The target is a CZB domain-containing protein from Hydrogenimonas; CZB domains are zinc-binding domains found in bacterial chemoreceptors and other signalling proteins. The binder is a nanobody, a single antibody domain that reaches its target mainly through three loops, CDR1 to CDR3.

Target sequence: MKIDHIVFKSKAYTTVLNERSELVEEFSDHHSCRMGKWYYEGAGKRFFSHTKAYKAMEGPHATVHKMVLETIPCALEKNCLTHEKRELVVKNFSKMEEASNTLFKLIREMIREANADIIDIIEPMQKSA

Starting nanobody, the first template: EVQLVESGGGVVQPGGSLRLSCAASGSLANAIQMAWYRQAPGKQRELVALILSKDIPSSADSVKGRFTISRVNAKDTVYLQMNSLRPEDTALYYCYMKYDRGSRQVKYWGQGTLVTVSS

In silico complex, binder last:
């Protein structure tokens, strides 16, 4: 899950910086990626949806994809590095990185929250022994 | 399981216009990407125009301002409007769609429609 997200970001930077027009078709919204499937249809929903961090993840995850999708067409247009588009690229990728950092923090918090639930169940049983 | 059938190719003079159509046997509402590619003799297939995430159309630099991709979901059809055609636009044009099939994404290609631009 974190590795898929890192690969997504790396591909976005490569596509924009080198204007790799052939890679533009590989980008999609946050519902179609592996994390999105995990979140809406998979184990994330079933096992982590009770956590506050899980519920908070949707916004940042959507923002990462949105900022990339609004920027990536410049690679097909071959204008990512022009004065006009360069400012857009920097602005949007900065927003994407902020959302990405928030997403990673929430993933760590989600895991702690889920583990705390398990610990709360186990500790009372052990103390009564 | 999704079939794409292109039409609208033909012979046209430089400066002319053509509109390519791509009829899909599946709903366009379920497609996550739609595109047109072309392949000229002796060259690699290249992306010409793309719709990202339902509503973000874009065209390659070589055809910018001349070619426009669009879709009509009610007809399950994607279009390529080609204006100000040049001899270098001569190619076999392919319709492409990508669908989300749960655990993987599935890519579909049409057989192509020939566009010839000559005086």
């Amino acid at each position: 899950m974190k590795i898929d997200h890192i690969v997504f970001k790396s591909k976005a930077y490569t596509t924009v910086l080198n204007e790799r027009s052939e890679l533009v078709e590989e980008f999609s919204d946050h519902h179609s990626c592996r994390m999105g499937k995990w979140y809406y249809e998979g184990a994330g929903k079933r096992f982590f949806s009770h956590t506050k961090a899980y519920k908070a993840m949707e916004g940042p995850h959507a923002t990462v994809h949105k900022m990339v999708l609004e920027t990536i067409p410049c690679a097909l247009e071959k204008n990512c590095l022009t004065h006009e588009k360069r400012e857009l690229v920097v602005k949007n990728f900065s927003k994407m990185e902020e959302a990405s950092n928030t997403l990673f923090k929430l993933i760590r918090e989600m895991i702690r929250e889920a583990n705390a639930d398990i610990i709360d169940i186990i500790e009372p049983m052990q103390k009564s022994a | 399981e999704v079939q794409l059938v292109e039409s609208g190719g033909g012979v046209v003079q430089p400066g002319g216009s053509l509109r390519l159509s791509c009829a899909a046997s599946g709903s366009l509402a379920n497609a996550i990407q739609m595109a047109w590619y072309r392949q000229a003799p002796g060259k690699q297939r290249e992306l010409v125009a793309l719709i990202l995430s339902k509503d973000i159309p874009s065209s390659a630099d070589s055809v910018k301002g001349r070619f426009t991709i669009s879709r009509v979901n009610a007809k399950d059809t994607v279009y390529l409007q080609m204006n100000s055609l040049r001899p270098e636009d001569t190619a076999l044009y392919y319709c492409y769609m990508k669908y989300d099939r749960g655990s993987r994404q599935v890519k579909y290609w049409g057989q192509g429609t020939l566009v010839t631009v000559s005086s």

Residues are numbered sequentially along each chain, not by an antibody scheme.

The site combines two kinds of surface. One is acidic, centred on target Glu25 with Glu26 beside it and Glu77 further along. The other is greasy, built from target Val24, Leu69, Pro73 and Leu76. In the template, binder Gln33, Tyr96, Lys98 and Lys107 gather around Glu25, while binder Leu47, Leu50, Leu52 and Ile56 cover the greasy part. Binder Ser58 hydrogen-bonds to Glu77, and binder Asp100 pairs with target Lys37.

Structures and outcomes alike are computed: the effect of each mutation is inferred from how a structure prediction model rates the interface, and nothing here is measured.

**Mutant 1: Q33E**

Q: Gln33 sits in CDR1 of the binder. What does Q33E do?

A: The modelled interface deteriorates greatly, so the template stays. The Gln33 side chain hydrogen-bonds to the backbone of target Glu25 and Phe27 and rests against Glu25. The mutant has no reliable predicted placement, so its new contacts cannot be read. A likely reason is charge: glutamate brings a negative group to an already acidic spot.

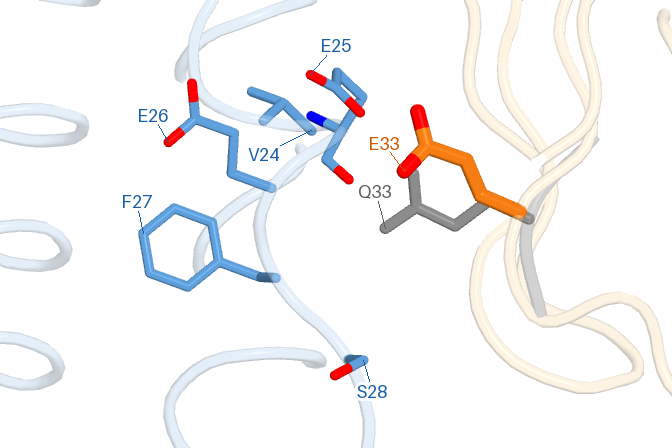
Q33E laid onto the template's pose, with the old side chain gray, the new one orange and target Val24, Glu25, Glu26, Phe27 and Ser28 in blue. Only one of the repeated predictions is pictured each time, with dashes for its possible hydrogen bonds; a bond that most other predictions lack is treated as absent in the text.

**Mutant 2: S58E**

Q: Ser58 lies in CDR2. How does the template respond to S58E?

A: It is predicted to bind far worse, and the mutation is dropped. Ser58 hydrogen-bonds to target Glu77; for Glu58 the model offers no dependable position. Glutamate is both larger than serine and negatively charged like Glu77, and either property may hurt.

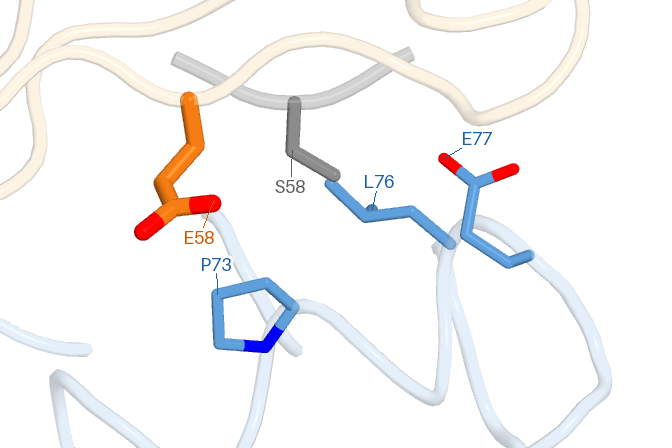
S58E beside target Pro73, Leu76 and Glu77.

**Mutant 3: K107H**

Q: Lys107 is in CDR3. What follows from K107H?

A: The modelled interface deteriorates, and the template is kept. Lys107 forms a salt bridge with target Glu25. No trustworthy pose shows what His107 does instead, but histidine is often uncharged, so a weaker attraction to Glu25 is a reasonable inference.

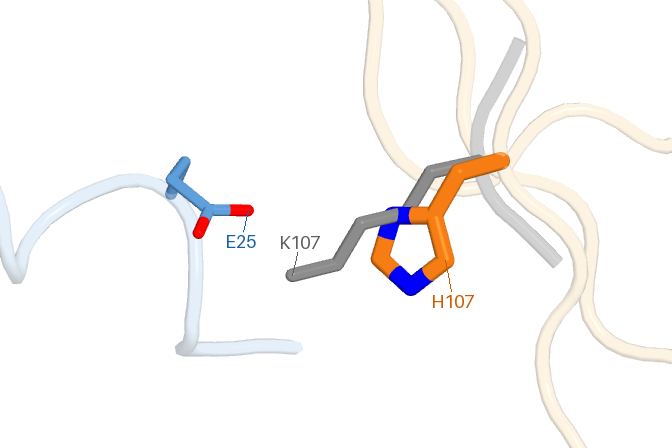
K107H laid onto the template's pose, near target Glu25.

**Mutant 4: Y96R**

Q: Tyr96 is another CDR3 residue. What does Y96R change?

A: The mutant is predicted to bind better and becomes the new template. Tyr96 hydrogen-bonds to target Glu25; Arg96 forms a salt bridge with it. Nearby, binder Tyr37 gains a hydrogen bond to Glu25 while Lys98 loses its salt bridge there. The added positive charge may help, though the shifts around it leave its own share uncertain.

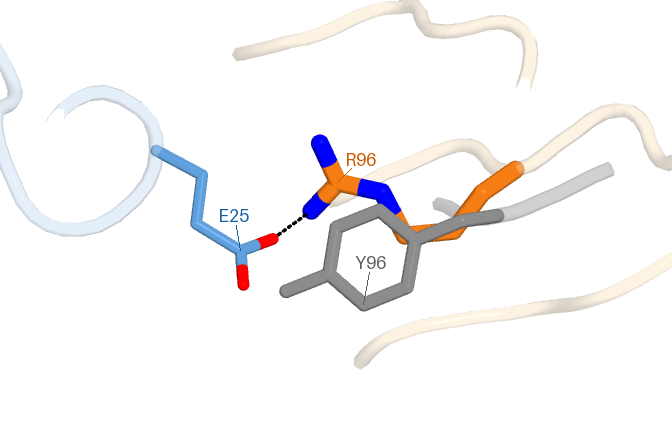
Y96R facing target Glu25.

**Mutant 5: K98I**

Q: With Arg96 in place, what does K98I do in CDR3?

A: The modelled interface becomes far worse, so Lys98 remains in the template. Its side chain hydrogen-bonds to the backbone of target Glu25. Ile98 has no reliable predicted position, but it is uncharged and cannot make a side-chain hydrogen bond, which probably matters beside an acidic patch.

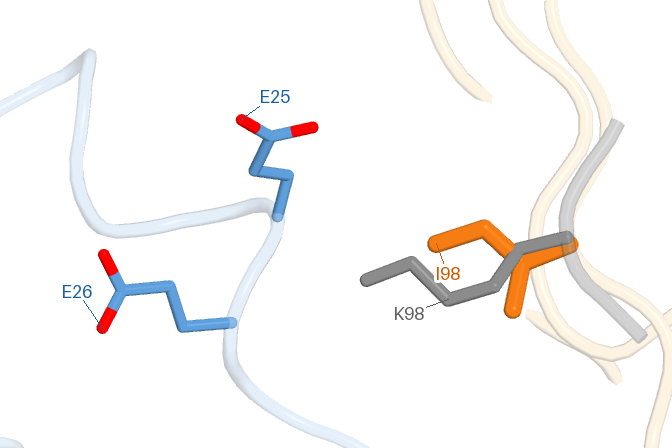
K98I laid onto the template's pose, near target Glu25 and Glu26.

**Mutant 6: I32F**

Q: Ile32 is in CDR1. What is the effect of I32F?

A: It is predicted to bind worse, and the template does not change. Ile32 only grazes target Ser32, whereas Phe32 settles against target Ser28. Meanwhile binder Ile56 loses its contact with target Leu69, and Lys107 its salt bridge with Glu25. The bulkier ring may disturb the fit, at a cost its own new contact does not repay.

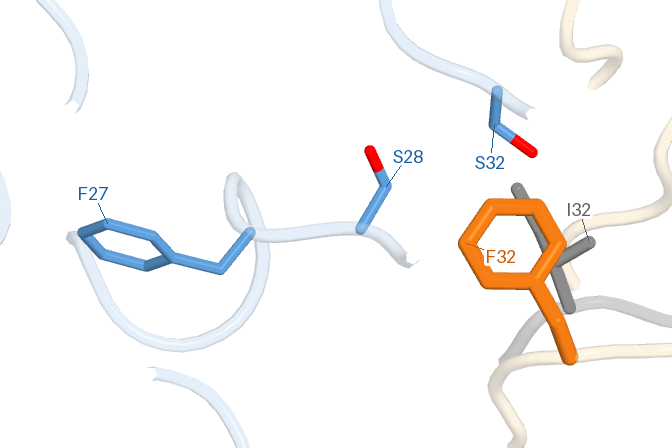
I32F near target Phe27, Ser28 and Ser32.

**Mutant 7: S59Y**

Q: Ser59 is in CDR2. What happens with S59Y?

A: The modelled interface deteriorates; the template carries on without the mutation. Both Ser59 and Tyr59 make only light contact with target Leu76 and Glu77, so the difference lies elsewhere. Binder Leu50 gains contact with Glu25, and Lys64 with Glu77, though Lys64 also comes close to the like-charged target Lys85. Lost are the Ser58 bond to Glu77, the Ala60 contact with Leu76 and a hydrogen bond from Asp100 to target Ser32. Tyrosine's size may be what unsettles these neighbours.

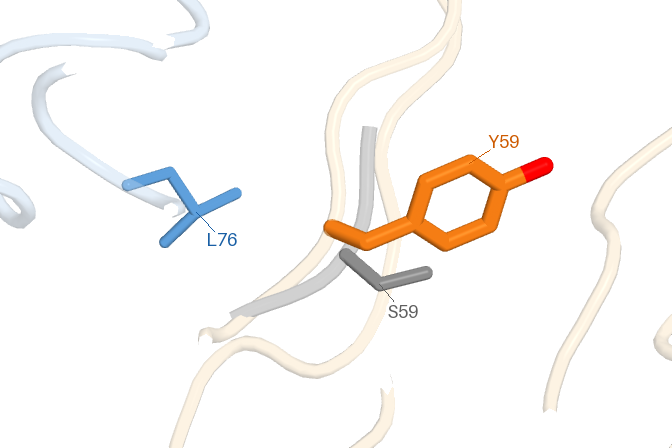
S59Y near target Leu76.

**Mutant 8: L50T**

Q: Leu50 is in CDR2. How does L50T fare?

A: It is predicted to bind worse, so Leu50 stays. Leu50 lies against target Val24; Thr50 instead hydrogen-bonds to Glu25 and touches it. Binder Leu47 now reaches Glu25 and Leu52 reaches Val24, but Asp100 loses its bond to Ser32 and Lys107 its salt bridge with Glu25. Threonine is smaller and more polar, probably a poorer partner for greasy Val24.

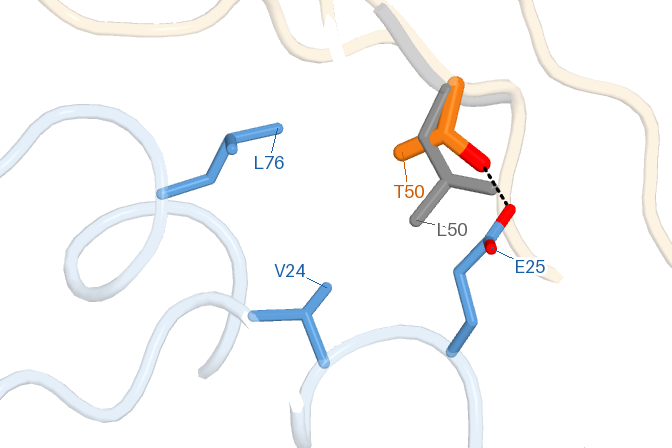
L50T near target Val24, Glu25 and Leu76.

**Mutant 9: Q33N**

Q: Back in CDR1, what does Q33N do?

A: The modelled interface improves, and Q33N joins Y96R in the new template. Asn33 keeps the side-chain hydrogen bond to the backbone of Glu25 but gives up the one to Phe27 and the packing against Glu25. Elsewhere, binder Leu50 gains contact with Glu25, Leu52 with Val24, and Lys98 a salt bridge with Glu25. Hydrogen bonds from Tyr37 to Glu25, Ser58 to Glu77 and Asp100 to Ser32 disappear. Asparagine is shorter yet still neutral and polar, which may suit the spot, but this mixed exchange does not settle why it is favored.

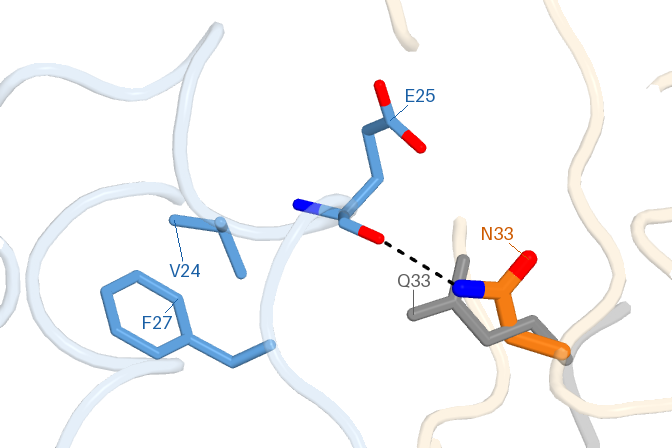
Q33N near target Val24, Glu25 and Phe27.

**Mutant 10: I32S**

Q: What if Ile32 shrinks, as in I32S?

A: The mutant is predicted to bind worse, and the template is retained. Ile32 lightly touches target Ser28 and Ser32; Ser32 of the binder touches only the target's Ser32. The salt bridge between binder Asp100 and target Lys37 also vanishes. Losing greasy bulk in CDR1 is a plausible cause.

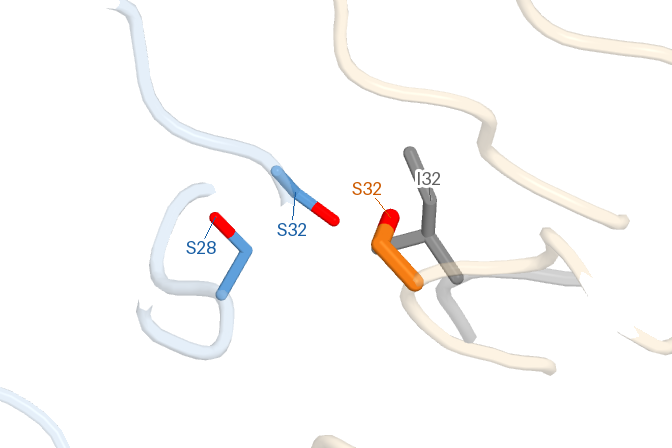
I32S near target Ser28 and Ser32.

**Mutant 11: S58N**

Q: Does S58N, a neutral change in CDR2, alter the picture?

A: Yes, the modelled interface deteriorates sharply, and Ser58 is kept. Ser58 now brushes target Pro73, Leu76 and Glu77, while Asn58 presses more firmly on Pro73. No other contact is lost, so the contacts do not explain the size of the drop; asparagine's extra bulk is one possibility.

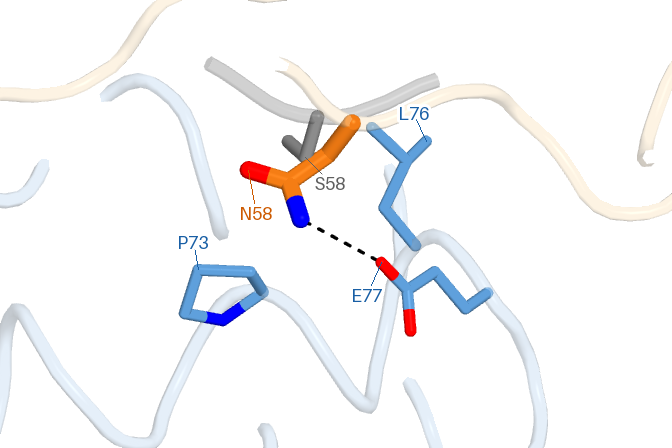
S58N near target Pro73, Leu76 and Glu77.

**Mutant 12: A29E**

Q: Ala29 is in CDR1. What does A29E do?

A: Practically nothing: the predicted binding is about level, and the template stands. Neither Ala29 nor Glu29 has a steady contact with the target, so even a new charge probably sits too far away to matter.

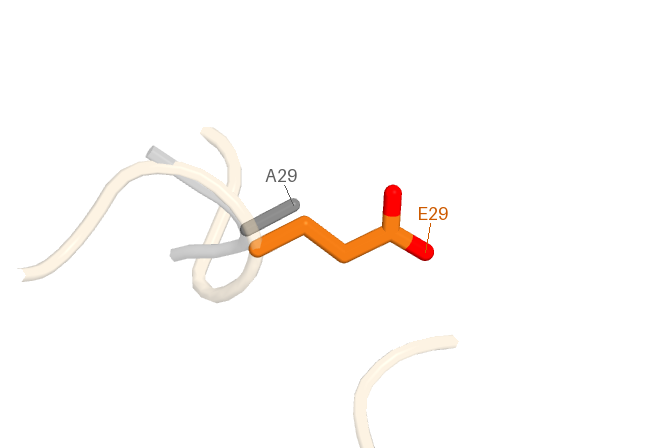
A29E, with no target residue close enough to be drawn.

**Mutant 13: R96Y**

Q: With Asn33 present, what does R96Y, a return to tyrosine, do?

A: The modelled interface is essentially unchanged, and the template keeps Arg96. Arg96's salt bridge with Glu25 gives way to a hydrogen bond and packing from Tyr96. Asn33 adds a side-chain bond to the backbone of Phe27, while Leu52 loses Val24 and Lys107 its salt bridge with Glu25. Both side chains can engage Glu25, which may be why they come out even here.

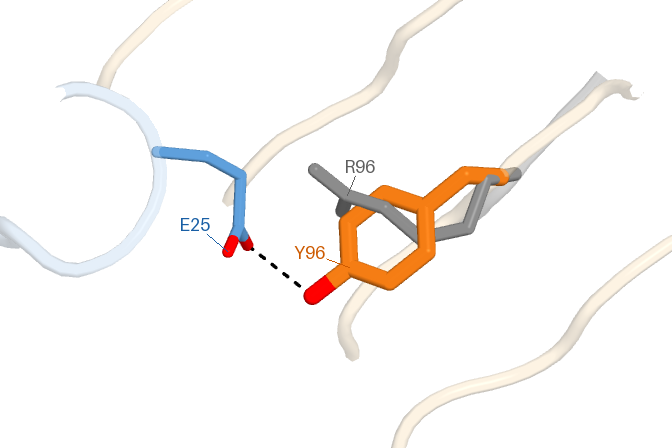
R96Y facing target Glu25.

**Mutant 14: K98I**

Q: Does K98I behave differently in this template?

A: It is still predicted to bind worse, and Lys98 is kept. Lys98 offers Glu25 a salt bridge and a side-chain hydrogen bond to its backbone; Ile98 merely leans on Glu25. Asn33 gains a bond to the backbone of Phe27, Tyr37 one to Glu25, and Leu52 contact with Phe27, but Lys107 loses its salt bridge. Again, the missing positive charge is a likely cause.

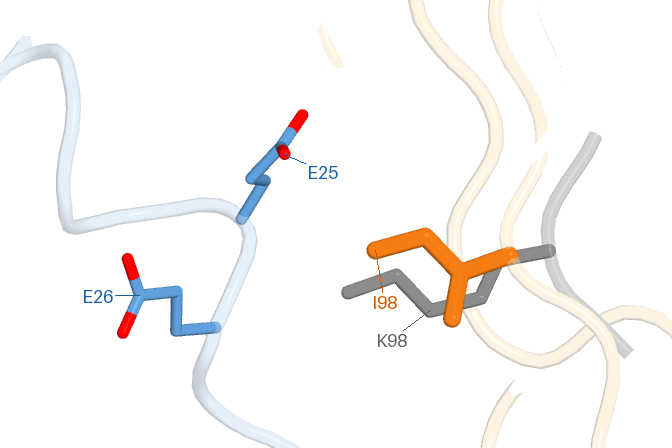
K98I near target Glu25 and Glu26.

**Mutant 15: I32L**

Q: What does the gentler I32L do in CDR1?

A: The predicted binding hardly moves, so the template remains as it is. Ile32 grazes target Ser28 and Ser32, and Leu32 only Ser32. The two side chains are similarly sized and equally greasy, which fits the small effect.

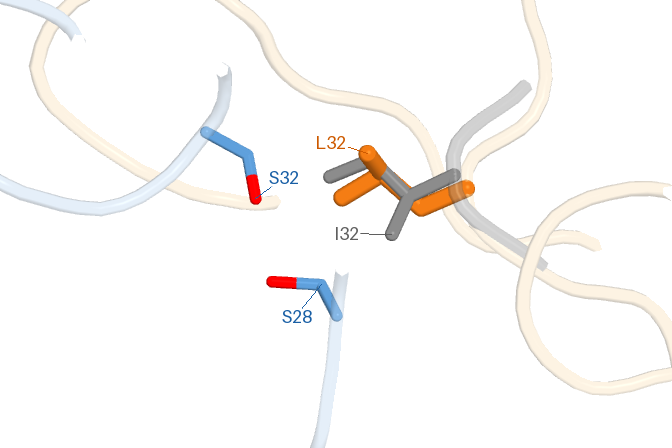
I32L near target Ser28 and Ser32.

**Mutant 16: S58L**

Q: Can a greasy side chain work in CDR2, as in S58L?

A: The modelled interface deteriorates severely, and the template is unchanged. Leu58 does pack against target Pro73 and Leu76, where Ser58 only brushes them and Glu77. Yet binder Leu52 loses Val24 and Ile56 loses Leu69. The larger side chain may be displacing its neighbours.

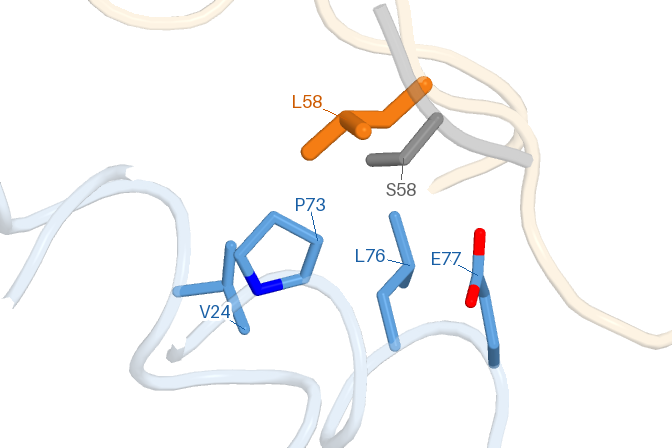
S58L near target Val24, Pro73, Leu76 and Glu77.

**The best design and its lessons**

The overall best is the template carrying Y96R + Q33N. It is predicted to bind far better than the starting nanobody, with moderate confidence in the modelled interface.

Final nanobody: EVQLVESGGGVVQPGGSLRLSCAASGSLANAINMAWYRQAPGKQRELVALILSKDIPSSADSVKGRFTISRVNAKDTVYLQMNSLRPEDTALYYCRMKYDRGSRQVKYWGQGTLVTVSS

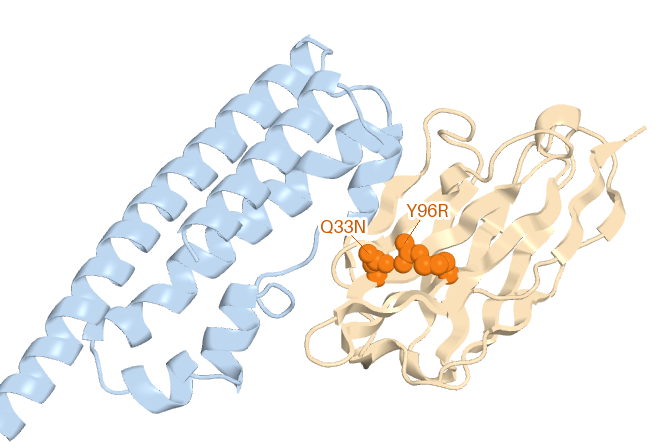
The whole final complex, target pale blue and binder pale orange, with the side chains that differ from the start as orange spheres.

Q: What does this target want from a binder?

A: The predictions favor positive charge around target Glu25. Lysine is preferred at binder positions 98 and 107, with isoleucine losing twice at 98 and histidine losing at 107. Position 96 accepts arginine or tyrosine: arginine is favored beside Gln33, but the two are level beside Asn33. Position 33 favors a neutral amide, asparagine over glutamine in the template tested, and an acid there is best avoided.

Over the greasy surface, leucine at position 50 is favored over threonine for meeting Val24. Leu47, Leu52 and Ile56 also cover this surface, and Asp100 pairs with Lys37, but none of these four is mutated here, so their importance is inferred from contacts alone. Position 32 favors a mid-sized greasy side chain, isoleucine or leucine, over phenylalanine or serine.

Near Pro73, Leu76 and Glu77, small is safest: serine at 58 outdoes acidic, amide and greasy replacements by a wide margin, and serine at 59 is favored over tyrosine. Position 29 appears to lie outside the interface, so changes there promise little.